A lone tryptophan sits on a strand of the target, a RelE/StbE replicon stabilization toxin from Actinomycetes, beside helices rich in leucine, alanine and arginine. The binder was a nanobody modelled against this surface. All structures and binding effects here were computed, and none was measured.

Target: MLYEIEWTAAALRELRKLDKQASRRIALAVTALGSDPRPFGCRALTGLPSGVMRIRVGDYRVVYQVEDTRVVVTVVRVAHRREVYRDL

Starting nanobody: QVQLVESGGGMVQPGGSLRLSCAASGFTFRFYADSWVRRAPGKGPEWVSTIISTVDLTYYADSVKGRFTISRDNAKNTLYLQMNSLKPEDTALYYCARPTGFGDDGINFDHWGQGTQVTVSS

The two are predicted to dock like this:
């Protein structure tokens, strides 16, 4: 089953600020979430709404929400590992 | 049950151009291909380009940047690769694909068709 990928405005702004190589790796990893929204190495984030997950892409973290009933993954944040929780 | 058909390959001289197409057939079309991957003789798969059409972002391997343009016609569910200024090192079997997994070192892709051969030689 393929999940549709949506991006918050914040996540897109964050993605566009990255150097091209990091942006590319993250974009490809996010696209793969459409095929498997809970890949090996993903982690549910505690203290956040249900369905909020995180994956690692190099030094960056991608925070997303999985809505199984809507078959949608929404990317919420793209941030360096030291700053990923700053505004959550 | 989803079949992807790559087309538009052929033999061309260095400096030439080709336009590859990837069309889906079958009764389910959602997000079946967004990437081009190529396999040169005796080599493993090499990612070429990816489009995220919903937010109008495109990405290219360094070896093709500035020469290739990826695009998508969502109404026809067709992915394209415009290849200009072709070089002998672009000789490969070209597949359309979708990322299926990822890790620290790379992204795995699905191949769905036979691919289309591009040969660049004098």
């Amino acid at each position: 089953m393929l999940y549709e990928i949506e991006w918050t405005a914040a996540a897109l702004r964050e993605l566009r600020k990255l150097d091209k190589q990091a942006s590319r790796r993250i974009a490809l990893a996010v696209t793969a979430l459409g095929s498997d929204p809970r890949p090996f190495g993903c982690r549910a984030l505690t203290g956040l709404p249900s369905g909020v997950m995180r994956i690692r892409v190099g030094d960056y973290r991608v925070v997303y929400q999985v809505e199984d009933t809507r078959v949608v993954v929404t990317v919420v944040r793209v941030a360096h590992r030291r700053e990923v929780y700053r505004d959550l | 049950q989803v079949q992807l058909v790559e087309s538009g390959g052929g033999m061309v001289q260095p400096g030439g151009s080709l336009r590859l197409s990837c069309a889906a057939s079958g009764f389910t079309f959602r997000f079946y291909a967004d990437s081009w991957v190529r396999r040169a003789p005796g080599k493993g798969p090499e990612w070429v380009s990816t489009i995220i059409s919903t937010v109008d972002l495109t990405y290219y391997a360094d070896s093709v940047k500035g020469r290739f343009t990826i695009s998508r016609d969502n109404a026809k569910n067709t992915l394209y690769l415009q290849m200009n200024s072709l070089k002998p090192e672009d000789t490969a079997l070209y597949y359309c694909a979708r990322p299926t997994g990822f890790g620290d070192d790379g992204i795995n892709f699905d191949h769905w068709g036979q691919g289309t051969q591009v040969t660049v030689s004098s």

Numbering is sequential along each chain and follows no antibody scheme. At the start, CDR1 met target Glu4, CDR2 reached from target Trp7 to Leu28, and CDR3 lay mainly over target Leu28 to Ser35.

## Variant 1: Leu57Ile and Asp104Phe

In silico, the Leu57Ile and Asp104Phe variant's affinity declined relative to the starting design. In CDR2, Ile57 packed against target Arg16, which leucine had only grazed. In CDR3, Phe104 reached target Arg24, Arg25 and Leu28, where aspartate had made no steady contact. These added contacts did not explain the loss.

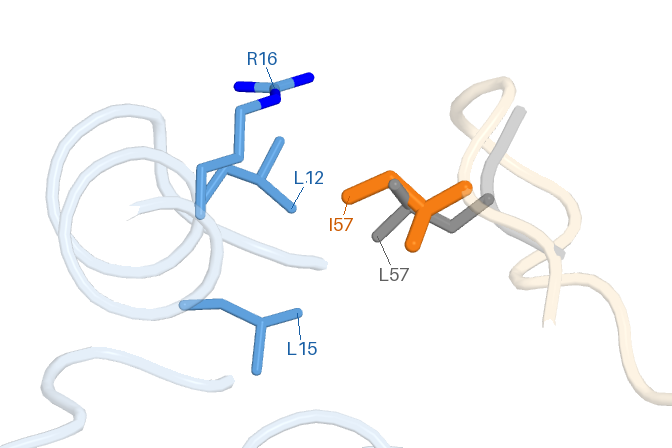
Leu57Ile beside target Leu12, Leu15 and Arg16, with the old side chain gray, the new one orange and target residues blue. Dashes in these pictures mark polar contacts in a single prediction; some don't hold up in repeat predictions, and the text doesn't count them.

## Variant 2: Thr100Ser

Introduced into this binder, Thr100Ser was a predicted improvement for binding, and it was carried forward. This CDR3 replacement removed a methyl group and kept the hydroxyl. Both residues only brushed target Ala32 and Ser35, so the contacts offered no reason for the gain.

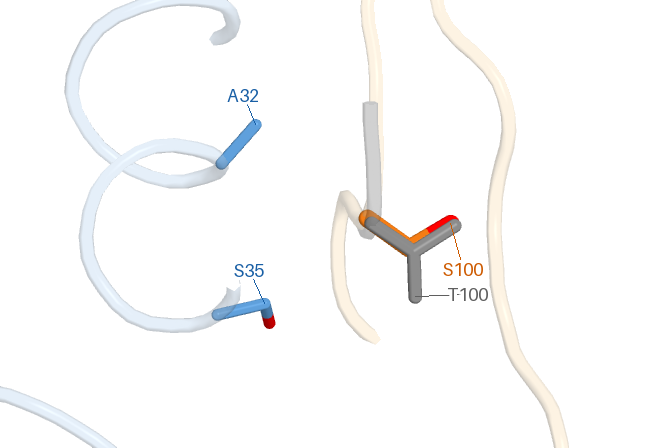
Thr100Ser near target Ala32 and Ser35.

## Variant 3: Pro99Leu

What Pro99Leu did, basically, was sharply reduce predicted binding. Proline had rested on target Thr31 and Ala32, whereas the leucine variant could not be placed reliably. Proline's compact ring restricts the backbone, so it may have shaped CDR3 to fit the helix.

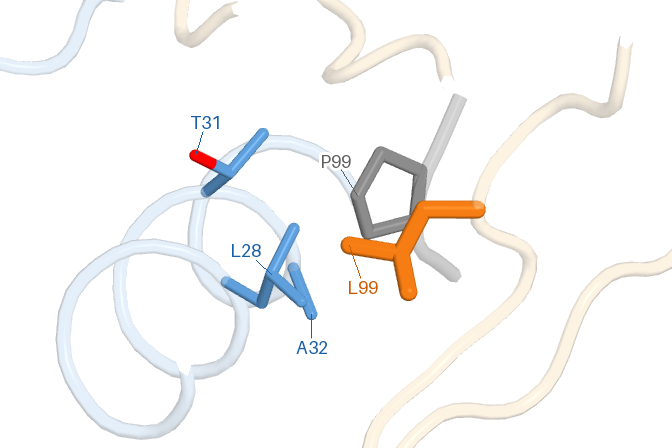
Pro99Leu near target Leu28, Thr31 and Ala32.

## Variant 4: Arg98Tyr and Gly101Ala

With Arg98Tyr and Gly101Ala, computed affinity fell far below that of the best design so far. In CDR3, Arg98 had packed against target Leu2, but tyrosine only skimmed that residue and Ser35. Binder position 101 stayed at the edge of target Ala32. Lost packing, charge or loop flexibility could each have mattered.

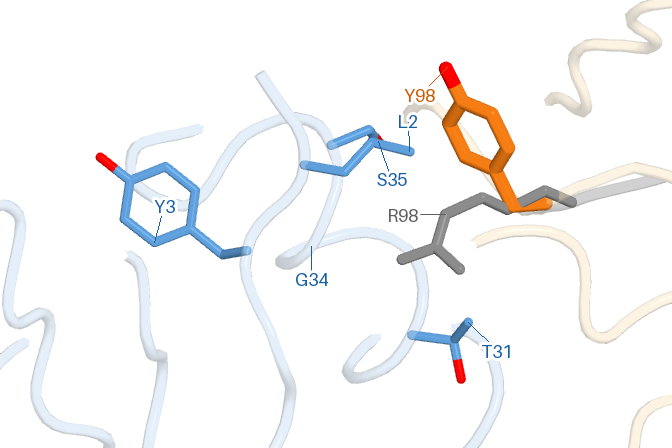
Arg98Tyr among target Leu2, Tyr3, Thr31 and Ser35.

## Variant 5: Arg30Glu and Phe102Val

Together, Arg30Glu and Phe102Val were a setback for modelled binding. CDR1 lost Arg30's hydrogen bond to the target Val71 backbone. In CDR3, Phe102 had spanned target Ala29, Pro39 and Ile55, while the smaller valine reached only Ala29. Contacts gained elsewhere apparently did not compensate.

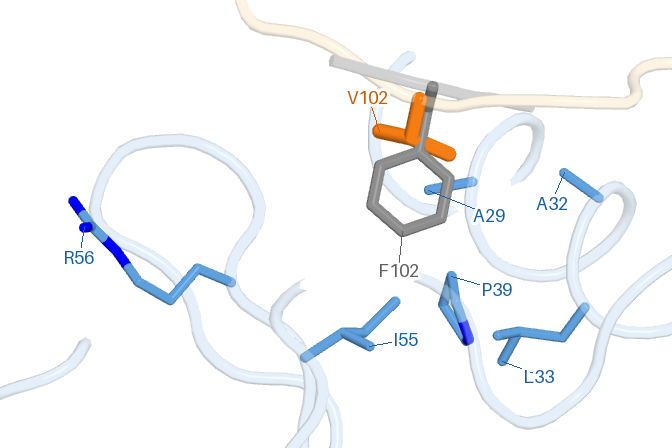
Phe102Val near target Ala29, Pro39 and Ile55.

## Variant 6: Pro99Ala and Ser100Thr

What Pro99Ala and Ser100Thr did was reduce predicted binding. The binder shifted, and Ala99 merely grazed target Leu28 in place of proline's packing on Thr31 and Ala32. Binder Thr100 had no steady partner. Since the pair also undid the earlier serine replacement, proline's loss could not take all the blame.

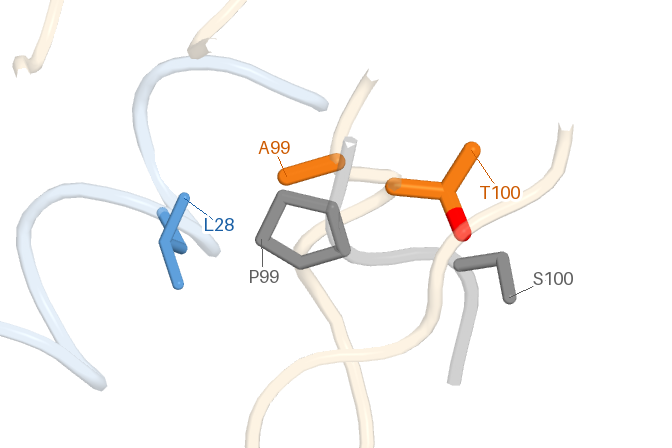
Pro99Ala and Ser100Thr near target Leu28, with the old binder laid onto the new pose.

## Variant 7: Thr50Val and Tyr59His

In silico, the Thr50Val and Tyr59His variant's affinity dropped steeply, and its placement was uncertain. In CDR2, Thr50 had contacted target Leu28, while Tyr59 had lain along target Ser23, Arg24 and Ala27, hydrogen bonding to the serine. The shorter histidine may have been unable to do both jobs.

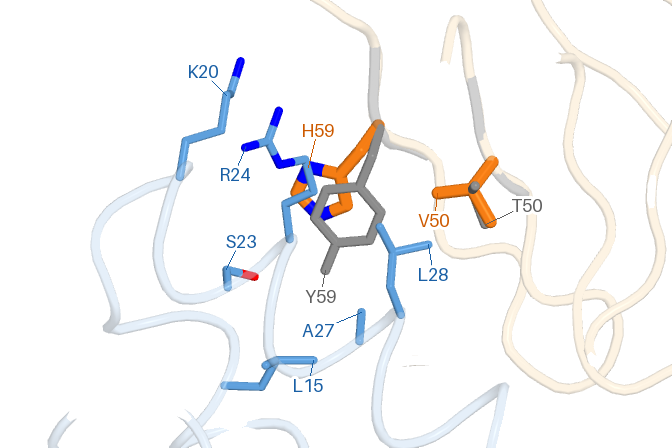
Tyr59His and Thr50Val laid onto the earlier pose, near target Ser23, Arg24, Ala27 and Leu28.

## Variant 8: Val55Gly and Gly101Arg

Introduced together, Val55Gly and Gly101Arg were about neutral for predicted binding and were not kept. CDR2 position 55 lost its packing on target Leu12 and its backbone hydrogen bond to target Arg16, while position 101 still only brushed target Ala32. New contacts, including a salt bridge from binder Asp56 to target Arg16, may have offset the loss.

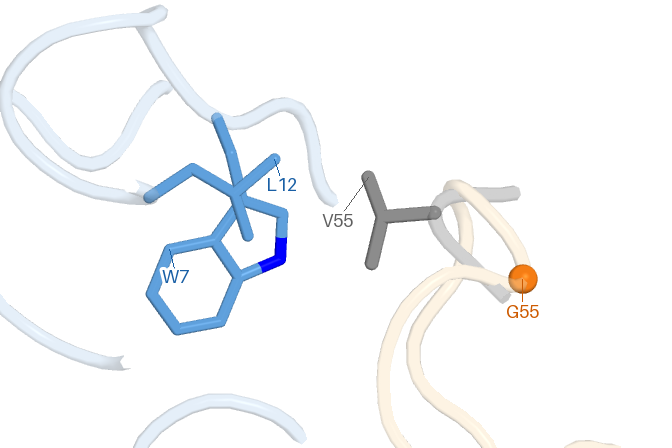
Val55Gly beside target Trp7 and Leu12.

## Variant 9: Arg30Lys and Pro99Val

What Arg30Lys and Pro99Val did was cut modelled binding severely, leaving no trustworthy pose. Arg30 had bonded to the target Val71 backbone, and Pro99 had covered target Thr31 and Ala32. Lysine kept the charge, so proline's removal was the likelier cause, though it was not isolated here.

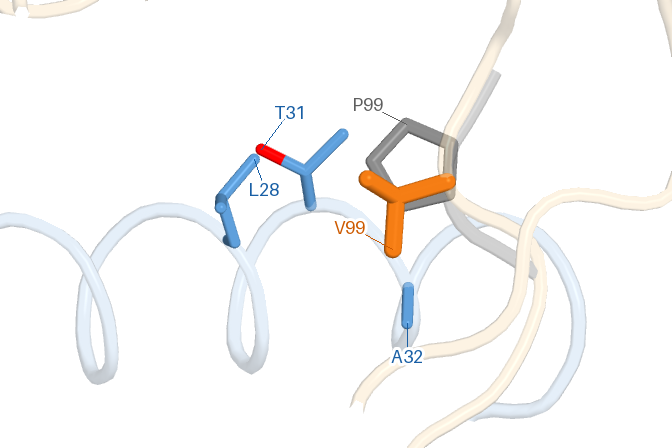
Pro99Val near target Leu28, Thr31 and Ala32.

## Variant 10: Val55Gly and Pro99Ala

With Val55Gly and Pro99Ala, computed affinity declined greatly, and no dependable complex emerged. Trimming both side chains may have weakened two footholds at once, CDR2's on target Leu12 and CDR3's on target Thr31 and Ala32.

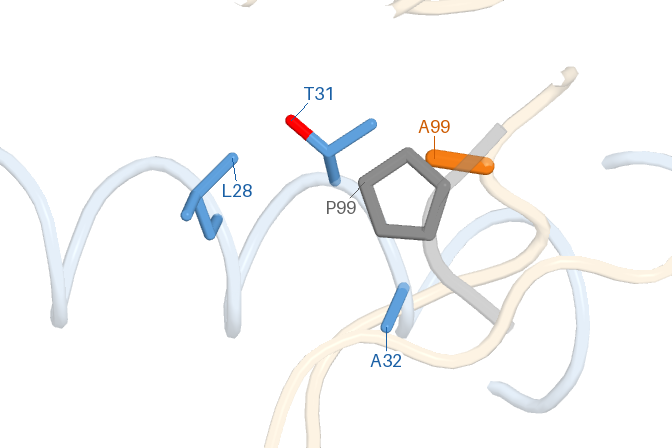
Pro99Ala laid onto the earlier pose, near target Leu28, Thr31 and Ala32.

## Variant 11: Val55Gly and Leu57Phe

In this binder, Val55Gly and Leu57Phe were a major setback for predicted binding. Val55 had packed against target Leu12, with Leu57 lightly touching target Leu12, Leu15 and Arg16. The new arrangement was too uncertain to read, but extra bulk at one position apparently could not replace a side chain at the other.

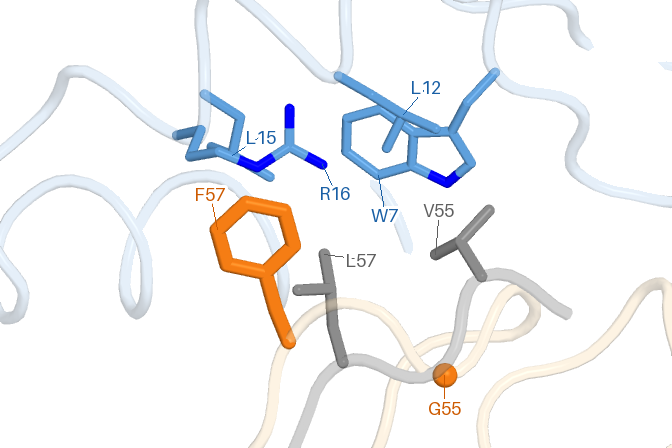
Leu57Phe and Val55Gly near target Trp7, Leu12, Leu15 and Arg16.

## Variant 12: Val55Phe and Ser100Val

Basically, Val55Phe and Ser100Val lowered expected binding. Phe55 lost valine's contacts with target Leu12 and Arg16 and found no steady substitute, suggesting that the ring fitted poorly. Binder Val100, like serine, only skimmed target Ala32 and Ser35.

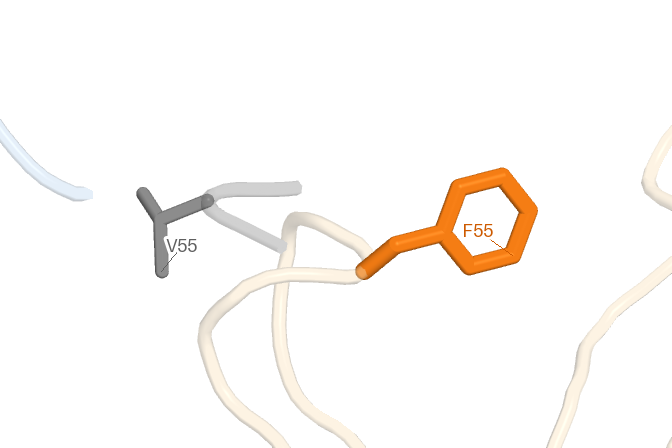
Val55Phe with the old binder laid onto the new pose and no target residue close enough to draw.

## Variant 13: Asp34Met and Thr54Asn

In silico, the Asp34Met and Thr54Asn variant's affinity improved over the best design so far, and both replacements were kept. In CDR2, Asn54 hydrogen bonded to the target Ile5 backbone, where threonine had made no steady contact. In CDR1, Met34 gave up aspartate's faint contact with target Thr31.

The pose also shifted, bringing binder Phe31 onto target Tyr3 and Glu4 while shedding some packing elsewhere. A better fit along the strand was a plausible reason, but neither replacement was tested alone.

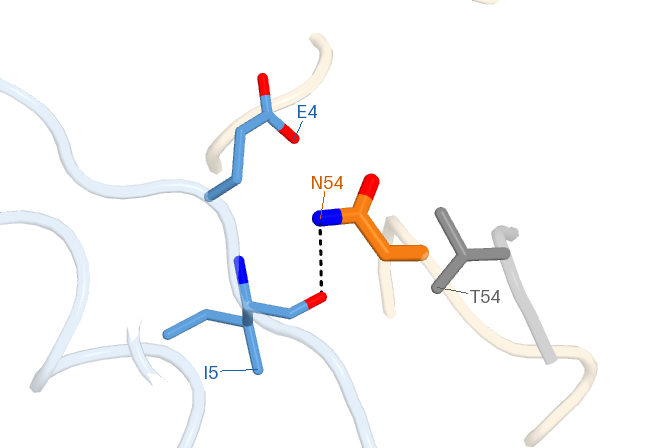
Thr54Asn beside target Glu4 and Ile5.

## Variant 14: Tyr59Phe

Introduced on its own, Tyr59Phe was a large setback for predicted binding. The ring still lay on target Ser23, Arg24 and Ala27, but the hydrogen bonds to that serine's side chain and backbone vanished. Only a hydroxyl had been removed, which pointed strongly to those bonds.

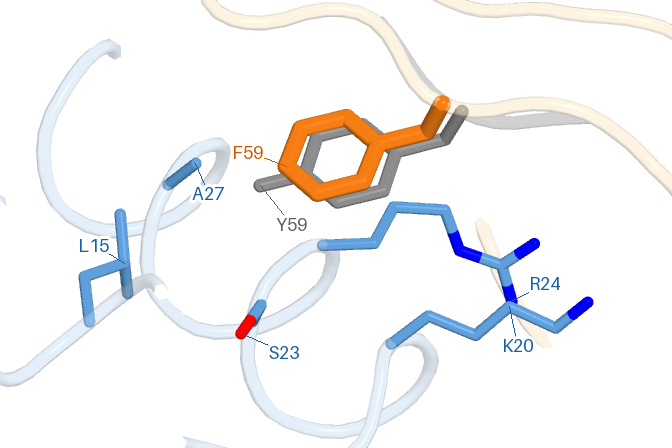
Tyr59Phe near target Lys20, Ser23, Arg24 and Ala27.

## Variant 15: Ser100Thr and Gly101Pro

What Ser100Thr and Gly101Pro did was boost modelled binding, and both were carried forward. Neither position had held a steady contact just before. Now Pro101 packed against target Leu28, Ala29 and Ala32, and Thr100 grazed that leucine. Proline's nonpolar ring probably suited this hydrophobic helix face and may have stiffened CDR3, although its share of the gain was not isolated.

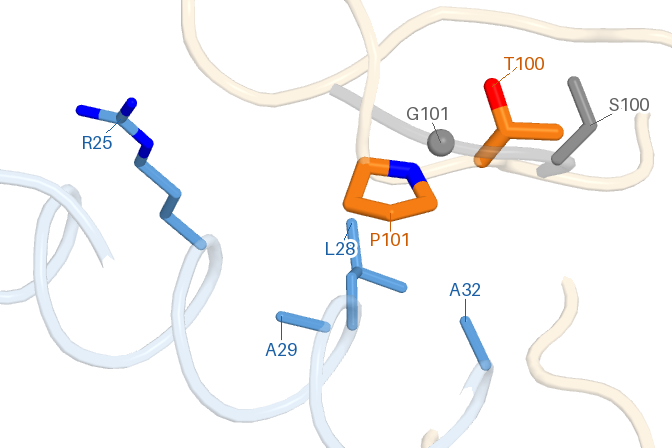
Gly101Pro and Ser100Thr near target Arg25, Leu28, Ala29 and Ala32.

## Variant 16: Leu57Phe

The Leu57Phe variant's computed affinity fell far below that of the best design so far. Leucine had packed against target Leu15 and Arg16, whereas phenylalanine met Leu12 and Leu15. Binder Val55, Asp56 and Tyr59 lost contacts with target Leu12, Arg16 and Ala27, respectively, suggesting that the ring displaced its neighbours.

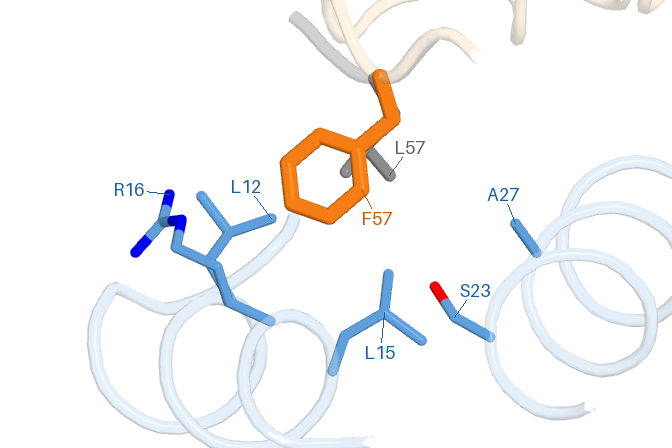
Leu57Phe among target Leu12, Leu15, Arg16 and Ala27.

## Variant 17: Asn54Tyr and Ile107Gln

As a pair, Asn54Tyr and Ile107Gln set predicted binding back. Tyr54 packed against target Glu4 and Ile5, which asparagine by then only brushed, and hydrogen bonded to the glutamate. In CDR3, however, Gln107 lost isoleucine's packing on target Arg24 and Leu28. Losing that nonpolar cover may have outweighed the new contacts.

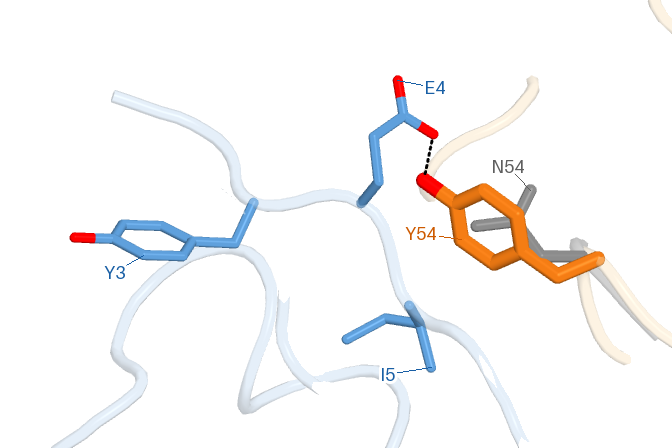
Asn54Tyr beside target Tyr3, Glu4 and Ile5.

## The best design

Variant 15 was the best overall, with a confidently modelled interface and far better predicted binding than the start. It carried Asp34Met, Thr54Asn and Gly101Pro, with position 100 back at threonine.

Final nanobody: QVQLVESGGGMVQPGGSLRLSCAASGFTFRFYAMSWVRRAPGKGPEWVSTIISNVDLTYYADSVKGRFTISRDNAKNTLYLQMNSLKPEDTALYYCARPTPFGDDGINFDHWGQGTQVTVSS

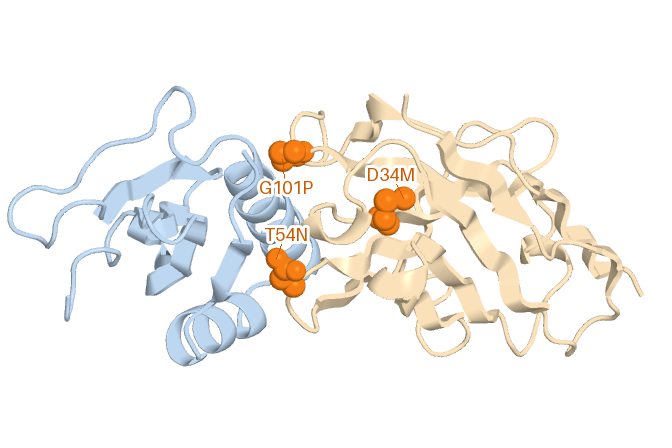
The final complex, with the target pale blue, the binder pale orange and side chains that differ from the start as orange spheres.

## What this target wants

The predictions favored compact nonpolar side chains over the target helix around Leu28, supplied by binder Pro99, Pro101 and Ile107. In CDR2, they favored Tyr59, with its hydroxyl bonded to target Ser23, and aliphatic Val55 and Leu57 against target Trp7, Leu12, Leu15 and Arg16. At the strand, binder Arg30 and Phe31 provided a salt bridge and aromatic packing to target Glu4, while binder Met34 and Asn54 were favored as a pair.

The clearest things to avoid were removing the binder's Tyr59 hydroxyl, putting phenylalanine at position 57 and replacing Pro99. Larger side chains and extra contacts were no guarantee of better predicted binding, as every variant that introduced a phenylalanine or tyrosine fared worse.